# Fitting a Nanobody to a Four-Helix Bundle

The side of a helical bundle poses a mixed chemical problem. Hydrophobic side chains lie among charged and polar ones, so a binder that covers the first kind must also accommodate the second. The target here is a four-helix bundle protein from Cytophagales, and the binder is a nanobody with three binding loops, CDR1, CDR2 and CDR3.

Target sequence: MPNYSNLQEKAINFAIQIKDLNHLLKFKKEFVIADQIFRSSTSVGANIWEAKYSESRNDLIHKYAISLKEINETLFWLDLLFKSQVISLEQYQILFEKGEEILKILITIIKKLKGI

Starting nanobody: QVQLVESGGGLVQAGGSLRLSCAASGRTSDIDLMGWFRQAQGKEREFVATILVIIDVTYYTNSVKGRFTISRDDATNTVYLQMNSLKPEDTAIYYCAANVNSPIVLRFIRGEIDYWGQGTQVTVSS

Predicted complex (target, then binder):
Amino acid sequence: MPNYSNLQEKAINFAIQIKDLNHLLKFKKEFVIADQIFRSSTSVGANIWEAKYSESRNDLIHKYAISLKEINETLFWLDLLFKSQVISLEQYQILFEKGEEILKILITIIKKLKGI
Amino acid sequence: QVQLVESGGGLVQAGGSLRLSCAASGRTSDIDLMGWFRQAQGKEREFVATILVIIDVTYYTNSVKGRFTISRDDATNTVYLQMNSLKPEDTAIYYCAANVNSPIVLRFIRGEIDYWGQGTQVTVSS
């Protein structure tokens, strides 16, 4: 089993990095995107945490599926920020790589839960 | 190894409907995203629709929302594009696309595609 015990920690650290990025976004008056990316990134970790208390295998899959959808949305917002020149290539690459790591762990977990 | 074979293209009157199919074969268990692009004459290939296979979540380009529906038959590894209320602007070669071991929707939408089908012509006459 890969070290999936770290998934929650990775999701929380990612959300903290997005929270730190939000200071820059608010300074640049990108309020709408700042709210959207913060909501999606924190939802990733919240649903991973809620999965710990799932009542069934289907509920567990559902919680991770929400996280998978939310991490994909977060990557979309990061791309928008980079393409609109709000964040640097370096900021984009670091955050995108961390988001991609979480995404890959989530898909692996969901595939195992579905017996694939 | 993944092969994609499209079918269902043809000529149809404006307002009509058409259903495209894309059958995947080979190492299909690794497919995370399947979907459709289209290329009108003189234009770049553009994203139409995709489905994130493991959780059945669908994404569409804005110009087809409400008219096109992507769906999947898990047993046959086939995706379908139901195209309703067709317009002359929908005339294009439609390509099936698939990404393996990559559930990143953004990369798919951008055209970062692992496997392409051969394409099927859809022509919508007025």
């Amino acid at each position: 089993m890969p070290n999936y015990s770290n998934l929650q920690e990775k999701a929380i650290n990612f959300a903290i990095q997005i929270k730190d990025l939000n200071h820059l976004l608010k300074f640049k008056k990108e309020f709408v995107i700042a709210d959207q990316i913060f909501r999606s990134s924190t939802s990733v970790g919240a649903n991973i945490w809620e999965a710990k208390y799932s009542e069934s295998r289907n509920d567990l899959i559902h919680k991770y599926a929400i996280s998978l959808k939310e991490i994909n949305e977060t990557l979309f917002w990061l791309d928008l920020l980079f393409k609109s020149q709000v964040i640097s290539l370096e900021q984009y690459q670091i955050l995108f790589e961390k988001g991609e790591e979480i995404l890959k762990i989530l898909i692996t977990i969901i595939k195992k839960l579905k017996g694939i | 190894q993944v092969q994609l074979v499209e079918s269902g293209g043809g000529l149809v009157q404006a307002g009509g409907s058409l259903r495209l199919s894309c059958a995947a074969s080979g190492r299909t268990s690794d497919i995370d995203l399947m979907g459709w692009f289209r290329q009108a004459q003189g234009k770049e290939r553009e994203f139409v629709a995709t489905i994130l296979v493991i959780i059945d979540v669908t994404y569409y380009t804005n110009s087809v929302k409400g008219r096109f529906t992507i769906s999947r038959d898990d047993a046959t590894n086939t995706v379908y594009l139901q195209m309703n209320s067709l317009k002359p602007e929908d005339t294009a070669i439609y390509y099936c696309a698939a990404n393996v071991n990559s559930p990143i929707v953004l990369r798919f939408i951008r055209g970062e595609i692992d496997y392409w089908g051969q394409g099927t012509q859809v022509t919508v006459s007025s």

Every structure and binding outcome here is predicted, and none is measured. Residues are numbered sequentially along each chain, without an antibody numbering scheme. Each step makes substitutions in the template, meaning the best design so far, and is judged against it.

## Contacts across the three loops

Step 1. With Asp32Tyr present in CDR1, the binder's hold on the target is predicted to stay about the same. Aspartate forms a salt bridge with target Lys111, whereas tyrosine only grazes that lysine and target Ile107. Binder Ile54 also stops packing on target Lys114, and binder Pro103 loses a backbone hydrogen bond, while binder Ile104 gains contact with target Phe96. The salt bridge appears dispensable, and the template is unchanged.

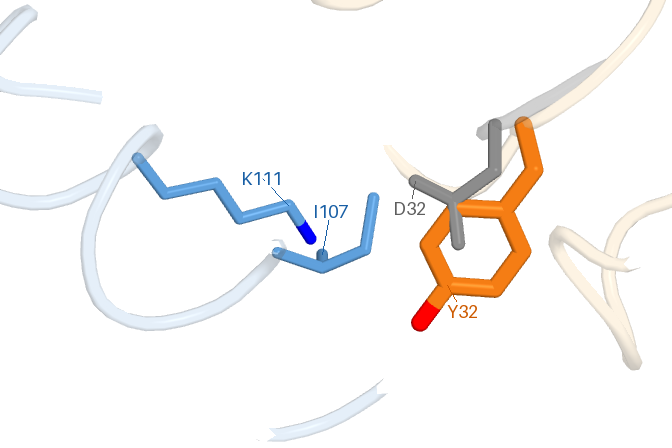
Asp32Tyr beside target Ile107 and Lys111, with the old side chain gray, the new one orange and target residues blue. Throughout, dashed lines are the polar contacts of just the one model drawn; only those that persist from model to model count as bonds in the text.

Step 2. The predicted consequence of Ile54Leu in CDR2 is preserved binding. Isoleucine lies against target Ile107, Ile110, Lys111 and Lys114, and makes a backbone hydrogen bond to Lys114. Leucine keeps all of this except the packing on Lys114, suggesting that either hydrophobic isomer can cover the patch. The template retains Ile54.

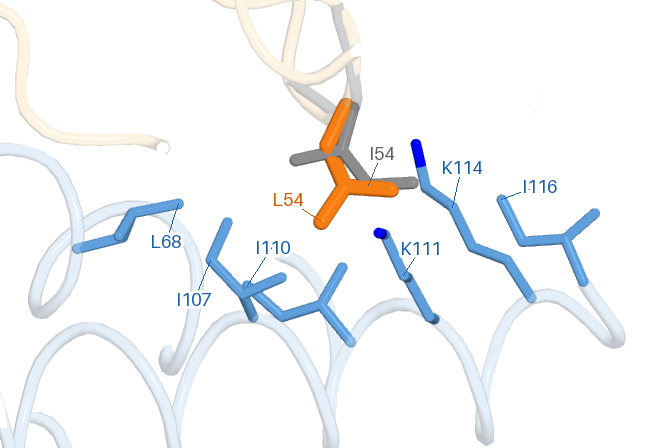
Ile54Leu among target Leu68, Ile107, Ile110, Lys111 and Lys114.

Step 3. In terms of modelled binding, the CDR3 pair Arg107His and Arg110Lys is neither a gain nor a loss. His107 still rests on target Phe96 but lacks the arginine's salt bridge to target Glu100. Lys110 preserves the bridge to target Asp79 without the close approach to target Lys83, a like charge. The changes may each be minor or may cancel, and neither is kept.

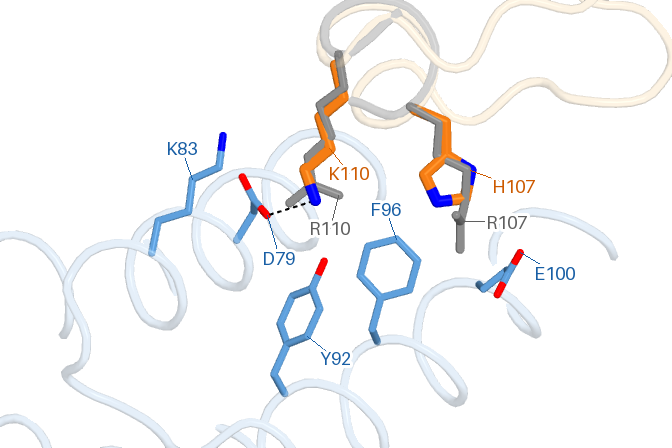
Arg107His and Arg110Lys with target Asp79, Lys83, Phe96 and Glu100.

Step 4. For Pro103Tyr in CDR3, the model returns essentially unaltered binding. Proline packs against target Leu103 and Ile107 and makes a backbone hydrogen bond to target Asn72. Tyrosine retains the bond and the Ile107 contact. Elsewhere, binder Asp32 loses its salt bridge and binder Ile54 its packing on target Lys114. The aromatic ring seems to be accommodated without benefit, and proline stays.

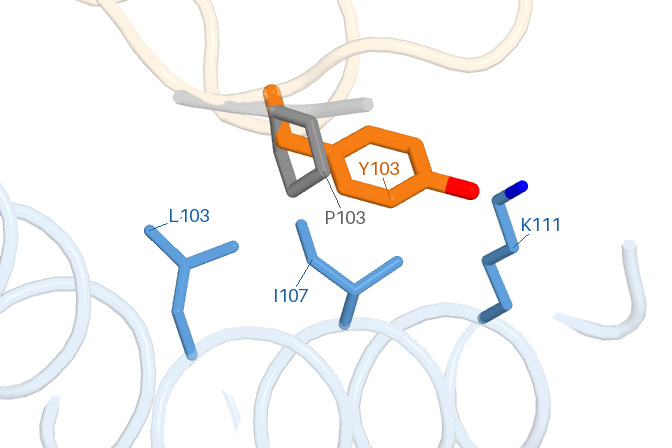
Pro103Tyr with target Leu103, Ile107 and Lys111.

## The CDR2 surface

Step 5. What Ile54Lys and Tyr59Gln produce together is far weaker predicted binding. In the template, Ile54 covers target Ile107 and Ile110, while Tyr59 only brushes target Lys69. The variant cannot be placed reliably on the target, so its contacts are unknown. A positive charge on a hydrophobic patch flanked by target Lys111 and Lys114 is a plausible cause, but the effect of Tyr59Gln cannot be separated. Both are discarded.

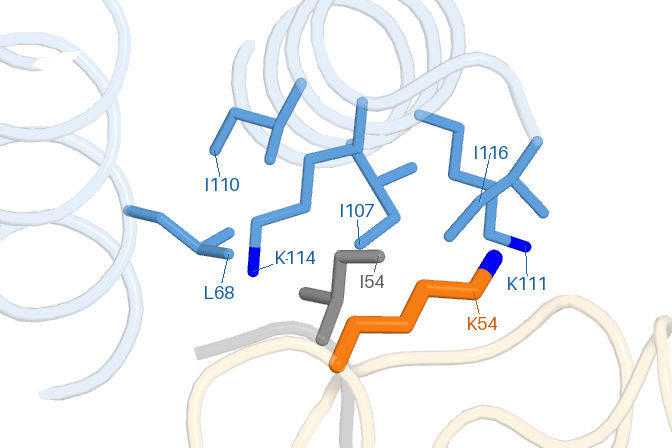
Ile54Lys, with the variant laid onto the template's pose, near target Ile107, Ile110, Lys111 and Lys114.

Step 6. Adding Leu52Val and Tyr59Asp to the binder should make binding much weaker. Leu52 packs against target Leu68, which the shorter valine scarcely reaches. Asp59 has no lasting contact in place of tyrosine's light touch on target Lys69. Although binder Ile104 gains contact with target Phe96, the loss of hydrophobic bulk may leave CDR2 poorly seated. Either substitution could be responsible, and neither is retained.

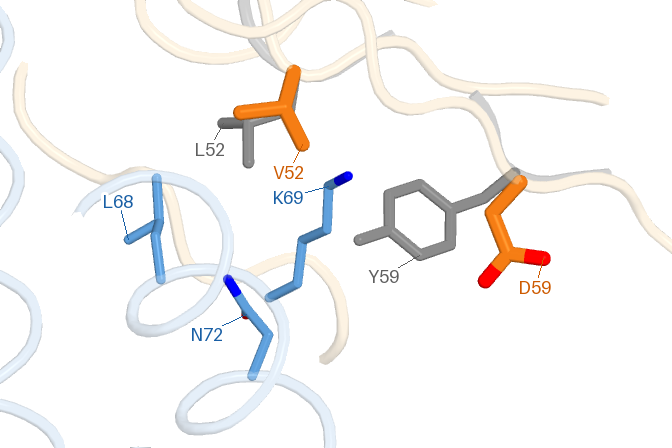
Leu52Val and Tyr59Asp with target Leu68, Lys69 and Asn72.

Step 7. With Ile55Leu present, the binder's hold is expected to loosen. Both isomers touch target Ala65, Leu68 and Ile110, so the contacts alone do not explain the loss. Isoleucine branches closer to the backbone and may fit this hydrophobic surface more comfortably. The starting design remains the template.

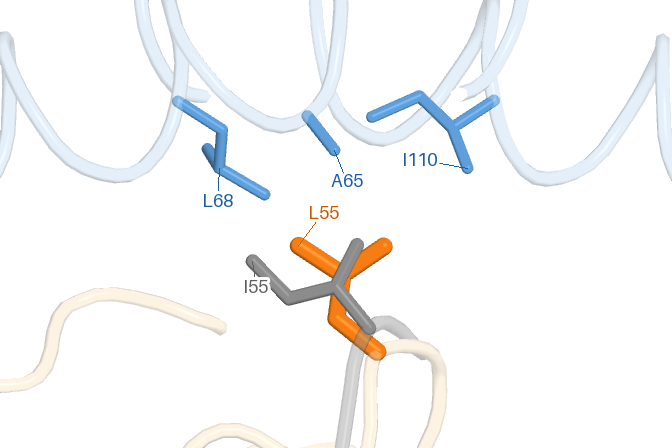
Ile55Leu against target Ala65, Leu68 and Ile110.

## CDR3 and the surroundings of target Asp79

Step 8. The computed consequence of Leu106His is strengthened binding. Leucine lies against target Phe96 and Asp79, but offers the aspartate's carboxylate no polar partner. Histidine hydrogen-bonds to Asp79 and packs against it and target Leu75 and Phe76.

The neighboring binder Arg107 moves its salt bridge from target Glu100 to Asp79 and gains a hydrogen bond to target Tyr92, while binder Ile104 picks up target Phe96. Farther away, binder Asp32 loses its salt bridge and binder Ile54 its packing on target Lys114. Better polar pairing around Asp79 plausibly outweighs these losses. The His106 design becomes the template.

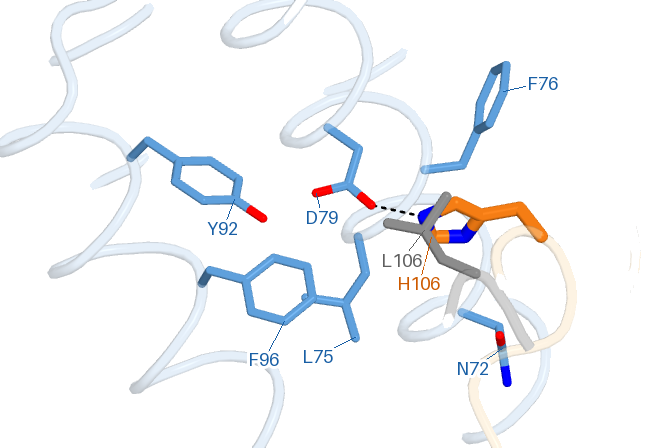
Leu106His with target Leu75, Phe76, Asp79, Tyr92 and Phe96.

Step 9. In terms of predicted binding, His106Asn is level with the template. Asparagine keeps the hydrogen bond to target Asp79 and the packing on target Phe76, though not histidine's other packing. Binder Arg107 loses its interactions with target Asp79, Tyr92 and Phe96. This suggests that the contacts shared by histidine and asparagine matter more than the arginine's arrangement. His106 stays.

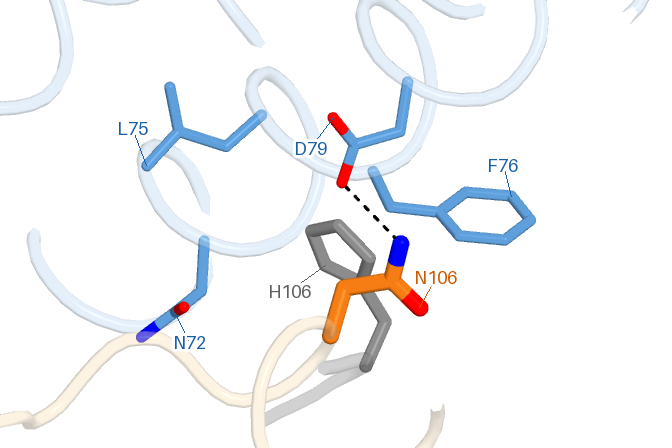
His106Asn with target Asn72, Leu75, Phe76 and Asp79.

Step 10. For Ile104Leu combined with His106Leu, the model gives about the same binding as the template. Either isomer at binder position 104 contacts target Leu75 and Phe96. Leu106 returns to packing on target Asp79 and Phe96 without a hydrogen bond. Binder Arg107 loses the same contacts as in step 9, while binder Asp32 and Ile54 recover those lost in step 8.

Reverting position 106 alone would restore the starting design, so Leu104 may compensate, although its contacts do not show how. The hydrogen bond to Asp79 is evidently not the only route to this level of predicted binding. The template is unchanged.

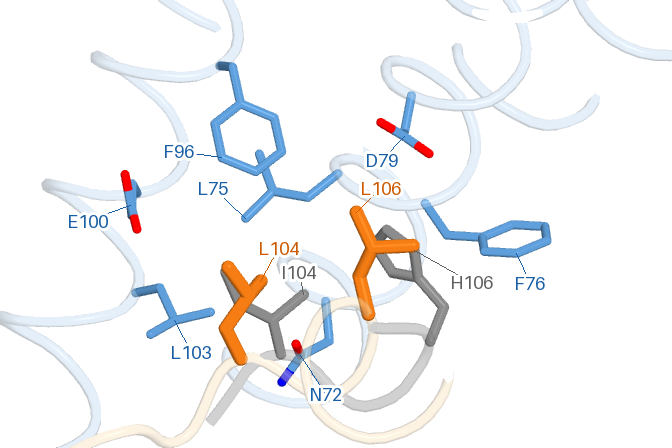
Ile104Leu and His106Leu with target Leu75, Phe76, Asp79 and Phe96.

## The center and edge of the CDR3 footprint

Step 11. What Ile55Gln in CDR2 and Pro103Asp in CDR3 produce is far weaker computed binding. The nanobody adopts a different pose. Gln55 has no stable contact where isoleucine covered target Ala65, Leu68 and Ile110. Asp103 leaves proline's site at target Asn72, Leu103 and Ile107, forming a salt bridge and backbone hydrogen bond with target Lys83, close to the like charge of target Asp79. Polar groups probably suit the original hydrophobic sites poorly, though their separate effects are unknown. The pair is discarded.

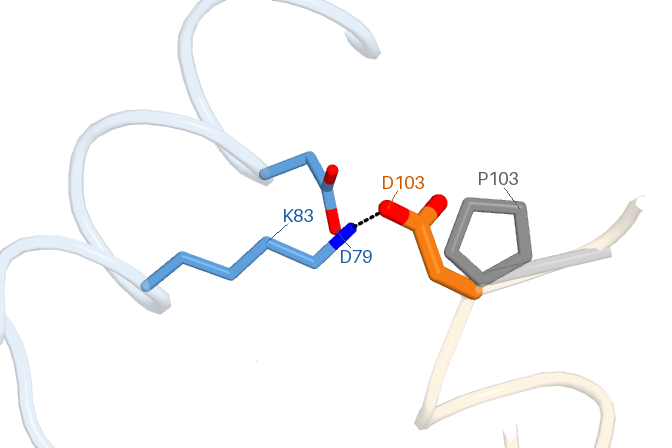
Pro103Asp, with the old binder laid onto the new pose, near target Asp79 and Lys83.

Step 12. Introducing Pro103Val should make binding weaker. Valine reproduces proline's backbone hydrogen bond to target Asn72 and its packing on target Leu103 and Ile107, so no missing contact accounts for the result. Proline's ring may help shape the loop, although the tolerance of tyrosine in the earlier template argues against a strict requirement. Proline is kept.

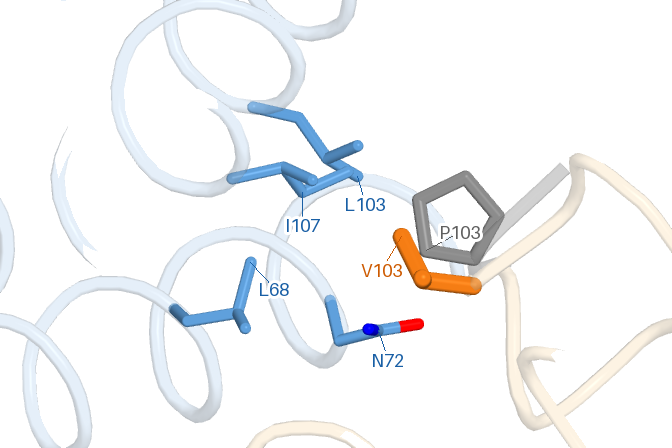
Pro103Val with target Leu68, Asn72, Leu103 and Ile107.

Step 13. With Arg110His present, the binder's hold is predicted to remain much as it is. Arginine pairs with target Asp79 but lies near the positive target Lys83. Histidine makes no persistent contact, and binder Glu112 gains a salt bridge to Lys83. Relief of repulsion and the new bridge may balance the lost attraction. The template does not change.

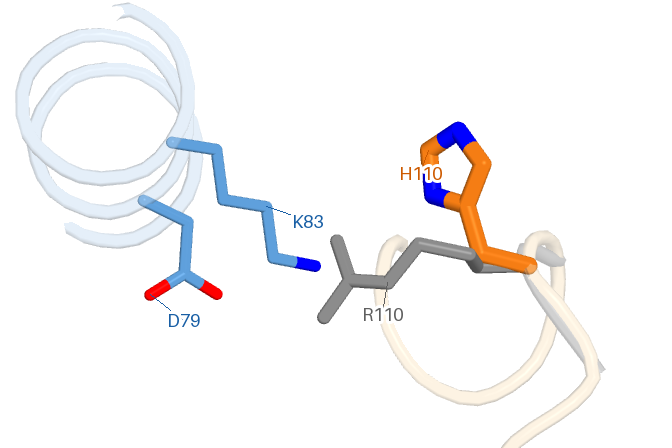
Arg110His near target Asp79 and Lys83.

Step 14. The modelled consequence of Pro103Leu is greatly weakened binding. Leucine retains proline's contacts with target Asn72, Leu103 and Ile107 and even adds target Leu68, so the contacts leave the loss unexplained. Size alone is an unlikely cause, since the larger tyrosine is tolerated in step 4. Branched aliphatic shapes may instead strain the loop in this template. Proline again stays.

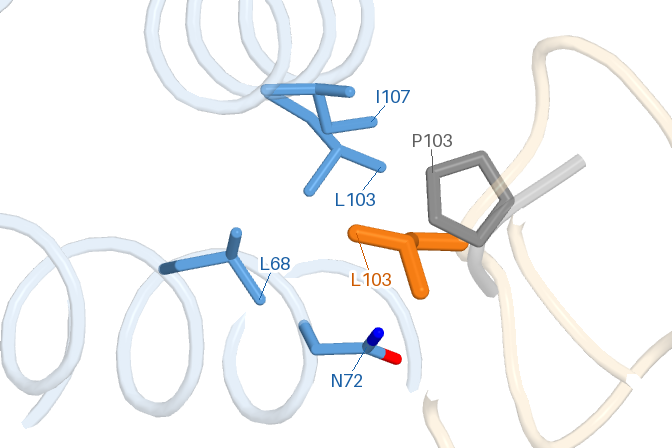
Pro103Leu with target Leu68, Asn72, Leu103 and Ile107.

## The rim and the patch at target Asp79

Step 15. In terms of predicted binding, Asp32Leu in CDR1 is neither an advance nor a setback. In this template aspartate only skims target Ile107, and leucine makes similarly glancing contact with target Ile107 and Lys111. Binder Ile54 gains packing on target Leu68. Together with step 1, this suggests that position 32 is peripheral. Asp32 is retained.

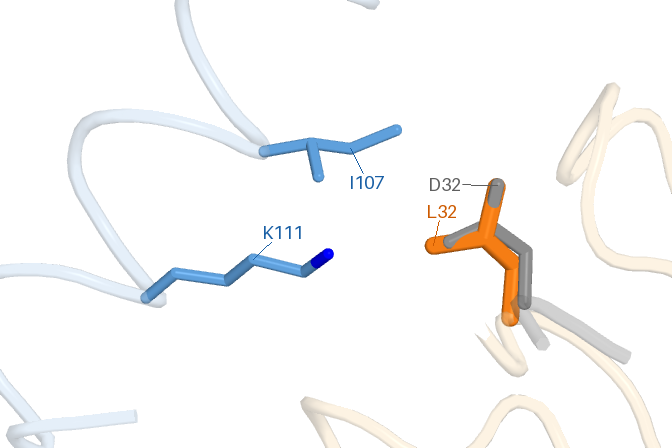
Asp32Leu beside target Ile107 and Lys111.

Step 16. For His106Met in CDR3, the model indicates impaired binding. Methionine touches target Phe76 and Asp79, but loses target Leu75 and the hydrogen bond to Asp79. Binder Arg107 gives up target Asp79 and Tyr92 for Glu100. Binder Asp32 regains its salt bridge and binder Arg110 hydrogen-bonds to Tyr92, apparently without making up the difference. Like the starting leucine, methionine lacks a side-chain donor for the carboxylate, which may explain the loss. His106 remains.

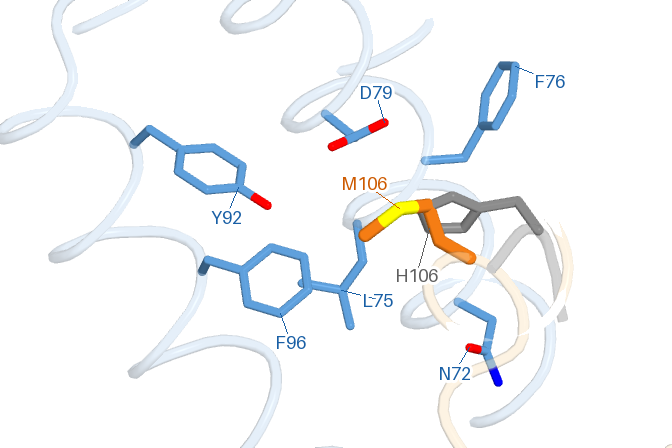
His106Met with target Leu75, Phe76, Asp79 and Tyr92.

Step 17. What Val57Ala in CDR2 and Arg110Gly in CDR3 produce is tighter predicted binding. Valine packs against target Lys69, which alanine hardly reaches, but binder Ile55 now contacts that lysine. Glycine makes no lasting target contact, removing both the salt bridge to target Asp79 and the like charge near target Lys83.

With binder His106 and Arg107 already engaging Asp79, Arg110 may be redundant, and glycine may let the loop relax. However, losing the same arginine contacts brings no gain in step 13, and neither substitution is tested alone. The credit belongs to the pair, and both are carried forward.

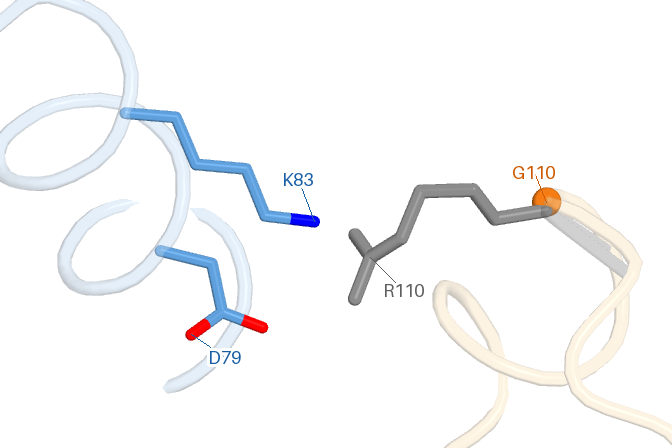
Arg110Gly near target Asp79 and Lys83.

## The whole interface

The best design combines Val57Ala, Leu106His and Arg110Gly. It is predicted to bind far better than the starting nanobody, and its interface is modelled with confidence.

Final nanobody: QVQLVESGGGLVQAGGSLRLSCAASGRTSDIDLMGWFRQAQGKEREFVATILVIIDATYYTNSVKGRFTISRDDATNTVYLQMNSLKPEDTAIYYCAANVNSPIVHRFIGGEIDYWGQGTQVTVSS

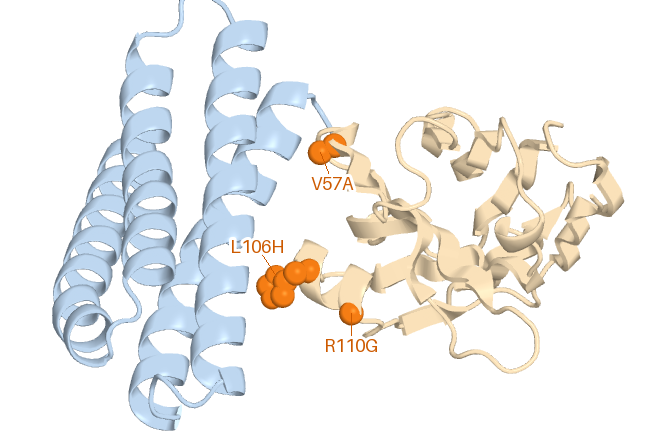
The final complex, with the target pale blue, the binder pale orange and the side chains that differ from the start as orange spheres.

The predictions favor a hydrophobic CDR2 surface, with binder Leu52, Ile54 and Ile55 covering target Ala65, Leu68, Ile107 and Ile110. Position 54 accepts leucine, whereas position 55 prefers isoleucine. Paired substitutions that make either position polar, or shorten Leu52, fare very poorly. Both pairs that replace binder Tyr59 are among them, so that residue is also best left alone.

In CDR3, the favored design has Pro103 and Val105 making backbone hydrogen bonds to target Asn72, and Ile104 covering target Leu75, Phe96 and Leu103. Valine and leucine are to be avoided at binder position 103. Position 106 is well served by histidine or asparagine, which can pack on target Phe76 while hydrogen-bonding to target Asp79. Binder Arg107 adds contacts with target Asp79, Tyr92 and Phe96, though these appear less critical.

At the rim, binder position 32 is permissive, and small residues at 57 and 110 are favored together. Overall, the predictions reward well-fitted hydrophobic side chains and a polar partner for target Asp79 more than they reward peripheral salt bridges.